Designing a minibinder against Enterococcus adenylate cyclase

The target is adenylate cyclase from Enterococcus.

Target sequence: MSEQLEIEWKTALTKEEYTRLLTKLNITEFFIQTNSYFDTPTFTLQSKKCGLRIRLLDTYAELTLKSPQPVGKLETTDQLTLAEAKELLQLGRIPNEGAVAQALETLGIHPAEVVKFAELTTKRAELPINEGLLAIDESWAHNLHDYELELEVDEAHADQAHFLNLLNNWNLTFHPTKNKIQRAKEAADSTK

Starting binder: MARQRERPSPFAEDPDSAAARLGRALLYQALRGQYGGPVDLASFSPEELWLAWLEYDDRRDRR

Predicted complex (target, then binder):
Amino acid sequence: MSEQLEIEWKTALTKEEYTRLLTKLNITEFFIQTNSYFDTPTFTLQSKKCGLRIRLLDTYAELTLKSPQPVGKLETTDQLTLAEAKELLQLGRIPNEGAVAQALETLGIHPAEVVKFAELTTKRAELPINEGLLAIDESWAHNLHDYELELEVDEAHADQAHFLNLLNNWNLTFHPTKNKIQRAKEAADSTK
Amino acid sequence: MARQRERPSPFAEDPDSAAARLGRALLYQALRGQYGGPVDLASFSPEELWLAWLEYDDRRDRR
Repeated sequence: MSEQLEIEWKTALTKEEYTRLLTKLNITEFFIQTNSYFDTPTFTLQSKKCGLRIRLLDTYAELTLKSPQPVGKLETTDQLTLAEAKELLQLGRIPNEGAVAQALETLGIHPAEVVKFAELTTKRAELPINEGLLAIDESWAHNLHDYELELEVDEAHADQAHFLNLLNNWNLTFHPTKNKIQRAKEAADSTK
Repeated sequence: MARQRERPSPFAEDPDSAAARLGRALLYQALRGQYGGPVDLASFSPEELWLAWLEYDDRRDRR
């Protein structure tokens, strides 16, 4: 059951813990992903349970609107060049044309009403281990700079005790934290 | 290009659907993992729940 493998545990890491863990696990390969999140100033998309973001990838970007459906969700995506996306991100805006713009209009939202409310850059390493899939993140959002470990487990390793034991074996301390997008939004709000 | 998918979502329009029930279970597990123990979804603001789901769902989009 693939949904069962999505049980996950998280902890914040100090910089020392992050650095030591990368060395211990011989981690040298990372990918970087920048997501910027958009809504109206009154958060109309959130009220409609929609999500809107631009994701910068290596050679292009994607503008994606996620909307609820009776069963599941609808994802509407416009591909953007990196140059287009970087200009939009600098302005804190989205395009006035395209599939996402049309979908927003059907929701009664003009694309010009939409502004960036958060941005998050993450440098992630992923490592399969016996307990599951480990992810080790370094993240930036405005003046926020932090580190996080995530472990996605199957049912055999789902108990928190397994996770805490793994942290202890690596000399890591459990520190609960808010989700990444929430931290990014709080960082953006604190600089305004 | 728009696509409708029968994928878990705690916010599917039919709250009694299998997709909605599984979506809420997945959101519970994400928050439980984040806070390190049992949580009550009713104790979170709608914004907190939505942002937690956005993060969870964005992580899956890499696949």

All structures and binding outcomes here come from computation rather than experiment.

Step 1. Is the E13->L variant expected to lose affinity for the target? Prediction: no, affinity is about the same. In this binder loop, leucine rests against target P68, Q69 and P70 just as glutamate does, and the backbone hydrogen bond to Q69 survives. The charge therefore seems dispensable. The starting design remains the current lead.

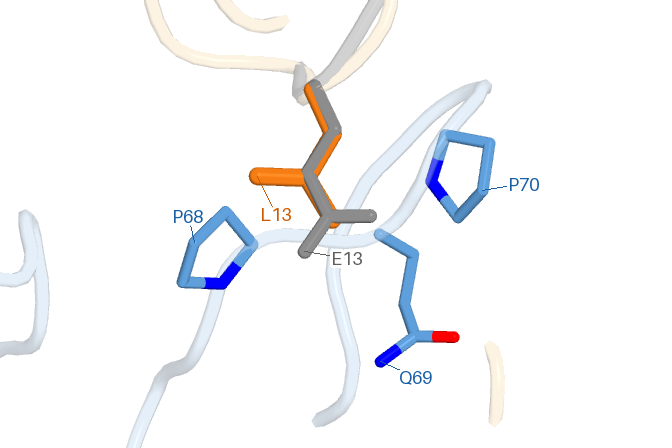
E13->L beside target P68, Q69 and P70, with the old side chain gray, the new one orange and target residues blue. Each close-up shows one of several predicted models, with close polar atoms joined by dashes; the description keeps to bonds found in a majority of the models.

Step 2. What does R32->Q do to predicted affinity? Prediction: it leaves it essentially unchanged. Position 32, in the binder's first helix, lies against target W9 with either side chain, suggesting that this contact needs no positive charge. The mutation is not kept.

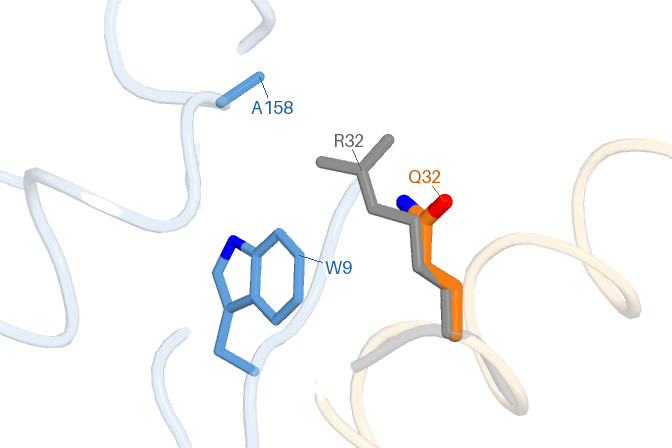
R32->Q near target W9 and A158.

Step 3. Does R32->L lose or gain modelled affinity relative to the current lead? Prediction: it loses affinity. Leucine still touches target W9, while farther away binder Y56 loses its hydrogen bond to target E6. Since arginine and glutamine both do better, position 32 may prefer a long side chain with a polar tip, even beside an aromatic ring. Arginine stays.

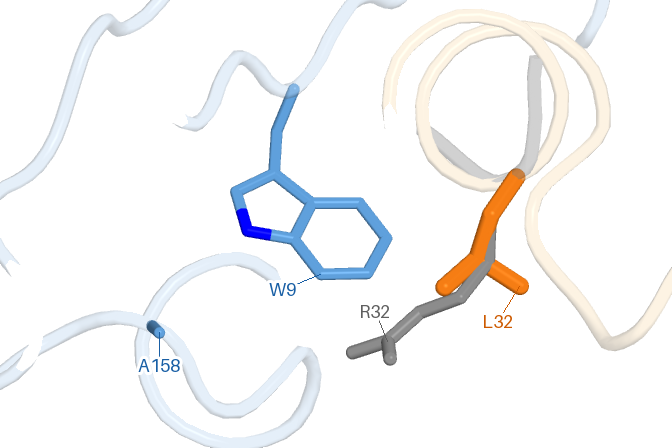
R32->L near target W9 and A158.

Step 4. Is R62->Y expected to cost affinity? Prediction: no, affinity is roughly preserved. At the end of the binder's second helix, arginine touches target F31 and forms a salt bridge with E126. Tyrosine gives up the bridge but lies against target F31, Q33 and R124, so broader packing may offset the lost charge pair. The lead is unchanged.

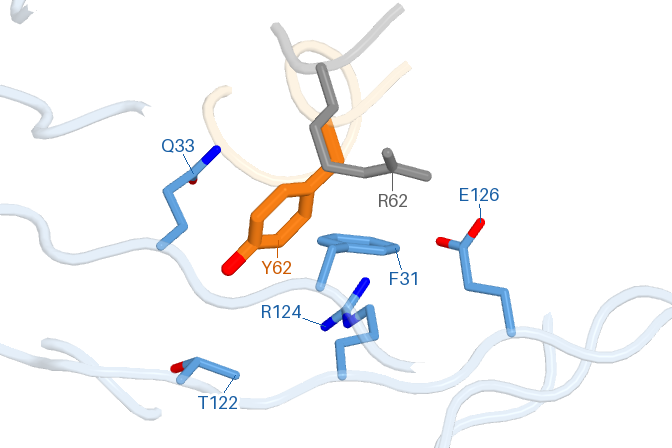
R62->Y among target F31, Q33, R124 and E126.

Step 5. How does E48->P affect predicted affinity? Prediction: it lowers it sharply. The glutamate, in the binder's second helix, only grazes target N179 and Q182, yet the proline variant cannot be placed reliably on the target. Proline lacks a backbone amide hydrogen and may distort the helix, though there are no trustworthy contacts to check this against. The mutation is dropped.

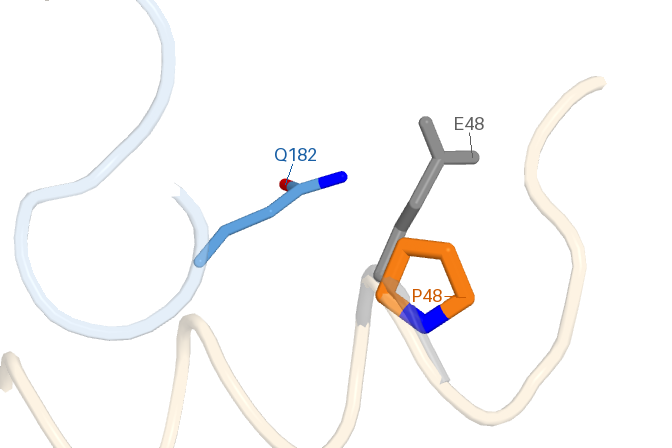
E48->P near target Q182, with the variant laid onto the earlier design's pose.

Step 6. Does modelled affinity fall or rise with E6->L? Prediction: it rises. On the binder's strand, glutamate makes only slight contact with target V71, whereas leucine nestles against target M1, Q69 and K73. Their hydrocarbon portions plausibly suit a nonpolar partner. Nearby, binder Q4 gains a hydrogen bond to target T76. This variant becomes the current lead.

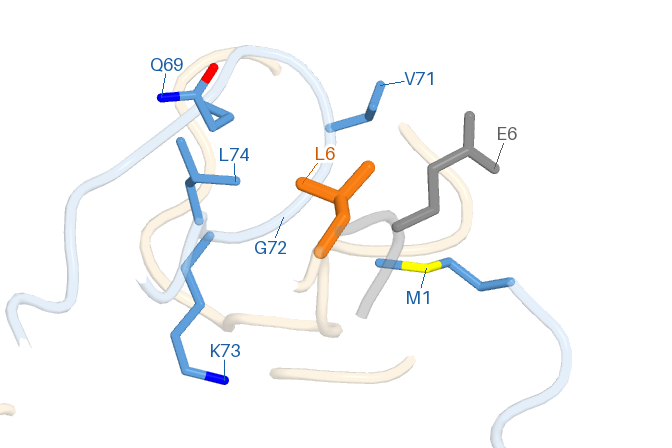
E6->L among target M1, Q69, V71 and K73, with the old binder laid onto the new pose.

Step 7. Is the A12->M variant expected to lose affinity? Prediction: yes, a great deal. Both side chains meet target V71 and G72 from the binder's loop, but with methionine, binder Q4 and L6 lose their contacts with target T76 and K73, respectively. The longer side chain may crowd this turn and shift the neighboring strand. Alanine stays.

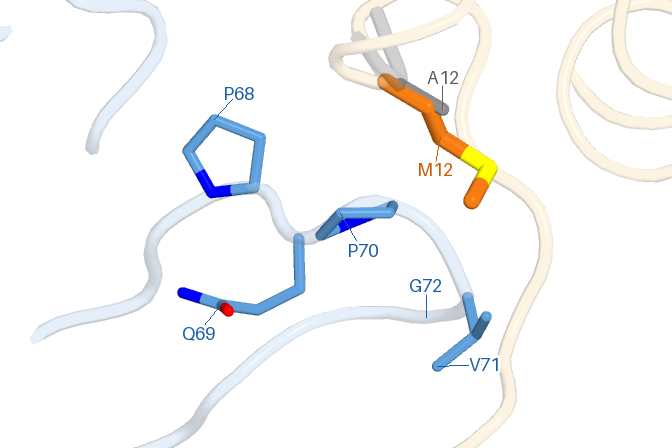
A12->M beside the target stretch from P68 to G72.

Step 8. What does E47->H do to predicted affinity? Prediction: it lowers it greatly. Glutamate in the binder's second helix forms a salt bridge with target K185, and the histidine variant has no dependable bound structure. Losing the negative charge may contribute, but the cause is uncertain. The lead stands.

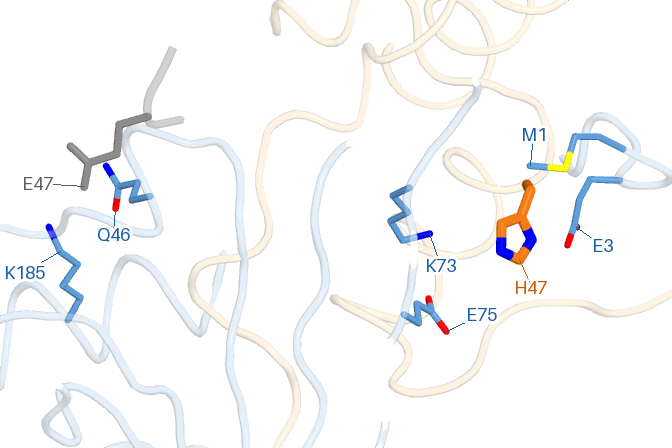
E47->H laid onto the earlier design's pose, with target residues including Q46 and K185.

Step 9. Does R7->S + A12->T lose or gain modelled affinity against the current lead? Prediction: neither, to any clear degree. On the binder's strand, serine gives up arginine's salt bridge to target E3 but keeps the backbone pairing with K73 and adds hydrogen bonds to K73 and E75. In the loop, compact threonine retains alanine's contacts with target V71 and G72. Both may be tolerated, or their effects may cancel. Neither is kept.

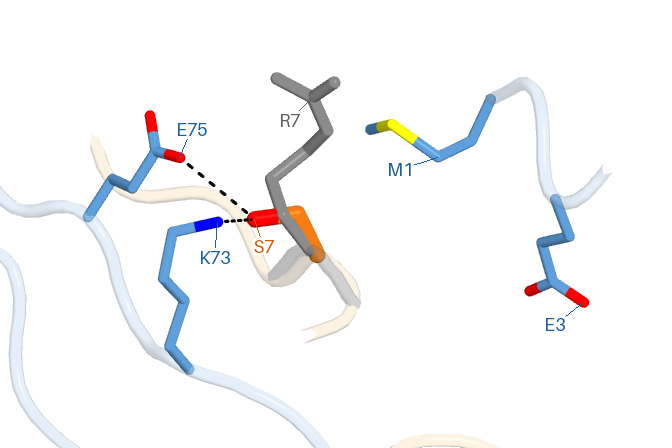
R7->S near target M1, E3, K73 and E75.

Step 10. Is affinity expected to drop with R3->M + D58->P? Prediction: yes, affinity is lost. Methionine keeps the strand's backbone bond to target T77 but loses the salt bridge to E62. In the second helix, aspartate's salt bridges to target R53 and K66 and its hydrogen bonds to Y37 and R55 disappear, leaving proline just brushing target E6. Either mutation could be responsible, and both are discarded.

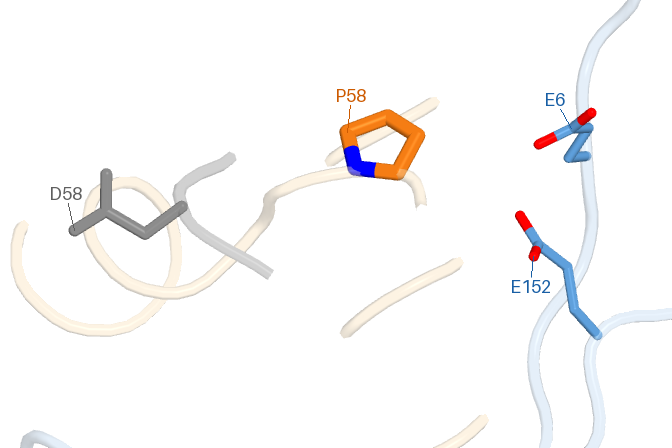
D58->P near target E6 and E152, with the old binder laid onto the new pose.

Step 11. How does A12->W + S17->V change predicted affinity? Prediction: it lowers it steeply. In the binder's loop, tryptophan still meets target V71 and G72 and adds a hydrogen bond to the G72 backbone, while valine loses serine's contact with V71. Binder E13 also loses its backbone bond to target Q69. Crowding at position 12 would fit the methionine result, but valine may share the blame. The lead is unchanged.

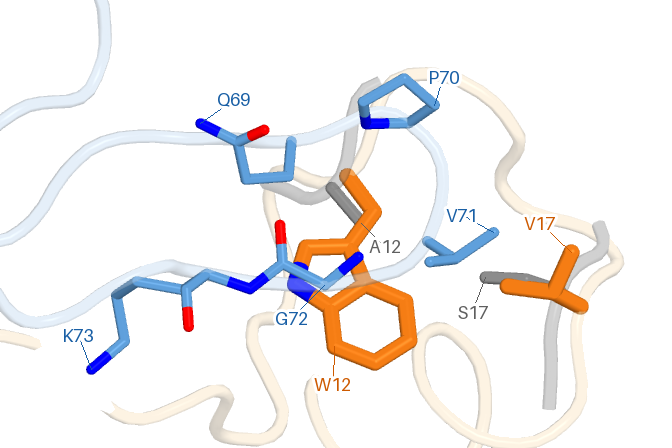
A12->W + S17->V beside the target stretch from Q69 to K73.

Step 12. Does the L51->W variant lose or gain modelled affinity? Prediction: it gains affinity. From the second helix, leucine's side chain reaches target Q182, while tryptophan spreads across Q46, F117, I181, Q182 and K185. The backbone bond to target N179 remains. The broad ring probably fills space that leucine leaves empty. Binder E47 loses its salt bridge to target K185, so that bridge appears dispensable here. This variant is the new lead.

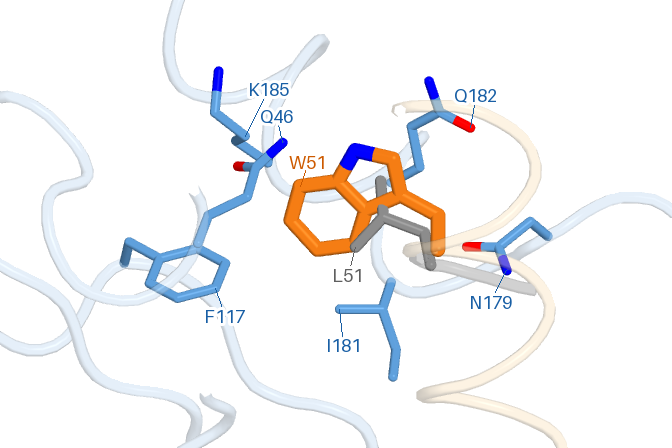
L51->W among target Q46, F117, N179, I181, Q182 and K185.

Step 13. Is G33->A expected to weaken binding? Prediction: no, affinity holds about level. Glycine in the binder's first helix makes a backbone hydrogen bond with target K10. Alanine instead presses against target E8, W9 and K10, apparently an even trade of a hydrogen bond for packing. Glycine stays.

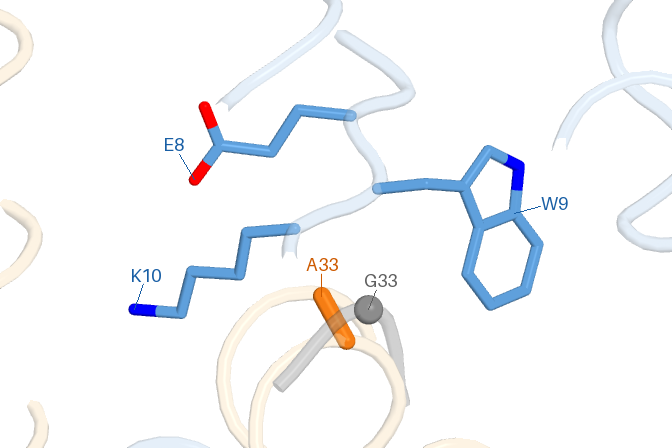
G33->A beside target E8, W9 and K10.

Step 14. What does A2->R do to predicted affinity? Prediction: it lowers it by a wide margin. At the start of the binder's strand, alanine lightly touches target T77, D78 and A99, while arginine leans on A99. Elsewhere, binder Q29, W53 and E55 lose contacts with target L5, K73 and I181, respectively. The local contacts do not explain so large a loss. The mutation is dropped.

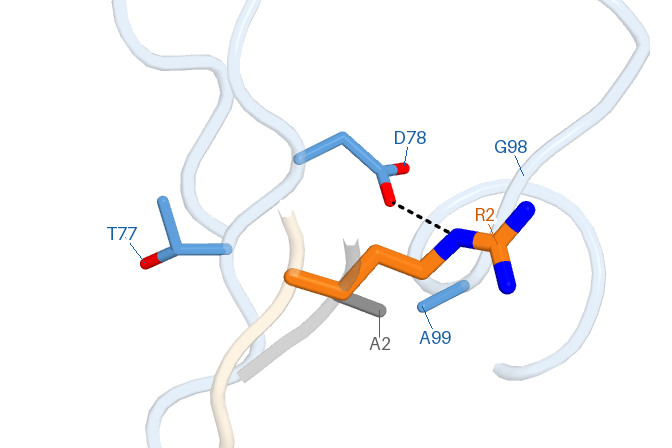
A2->R near target T77, D78, G98 and A99.

Step 15. Does A2->E lose or gain modelled affinity relative to the current lead? Prediction: it loses affinity. Glutamate also reaches target A99, but brings its negative charge close to D78. Repulsion may contribute, yet arginine does poorly too, so the simpler inference is that this position prefers a small, neutral residue. Alanine stays.

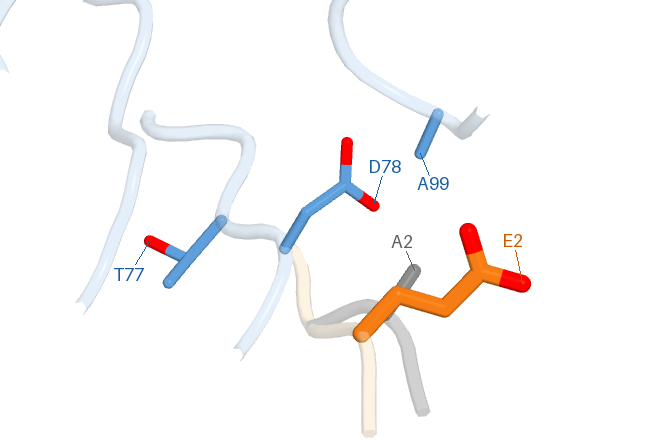
A2->E near target T77, D78 and A99.

Step 16. Is the P8->A + E13->L variant expected to lose affinity? Prediction: no, it gains affinity. In the binder's loop, proline rests against target E3, whereas alanine forms a backbone hydrogen bond to it, possibly through the amide hydrogen that proline lacks. Leucine keeps glutamate's contacts with target P68, Q69 and P70. E13->L alone is neutral in step 1, which hints at a role for alanine, but the lead has since changed and P8->A is never tried alone. Both mutations are carried forward.

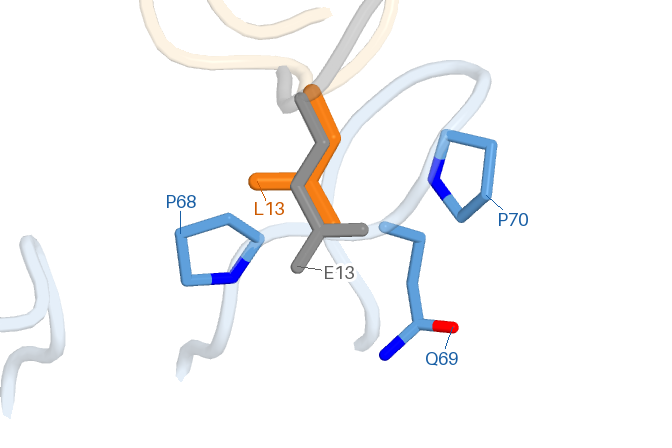
E13->L beside target P68, Q69 and P70.

The best design overall carries E6->L + P8->A + E13->L + L51->W and is predicted to bind far better than the start.

Final binder: MARQRLRASPFALDPDSAAARLGRALLYQALRGQYGGPVDLASFSPEELWWAWLEYDDRRDRR

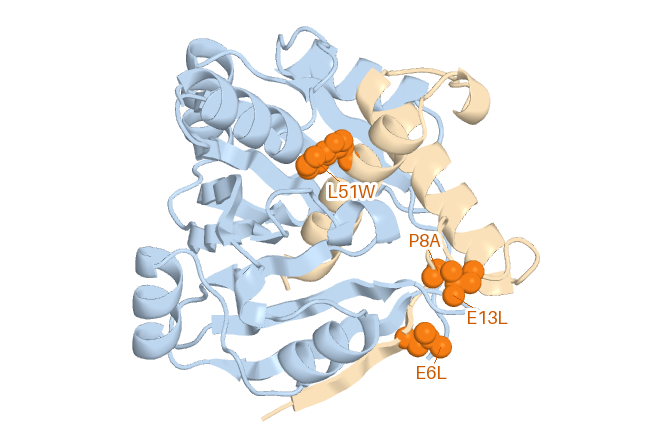
The final complex, with the target pale blue, the binder pale orange and side chains that differ from the start as orange spheres.

For this target, the predictions favor a binder strand whose R3, R5 and R7 pair backbone to backbone with target T77, E75 and K73, with a nonpolar leucine at position 6. The following loop does well with alanine at 8 and leucine at 13 together, and a compact residue at 12. In the first helix, arginine or glutamine at 32 suits target W9 better than leucine does.

In the second helix, the predictions favor a large aromatic residue at 51, against target F117 and I181. The modelled interface also relies on matched charges: acidic binder D57, D58 and D61 face the basic group of target R53, K66 and K73, while binder R59 and R62 face acidic target residues including E126, E148 and E150. The changes to avoid are long charged residues at binder position 2, bulk at 12, histidine at 47 and proline at 48. Methionine at 3 and proline at 58 are also disfavored, though they are tried only as a pair.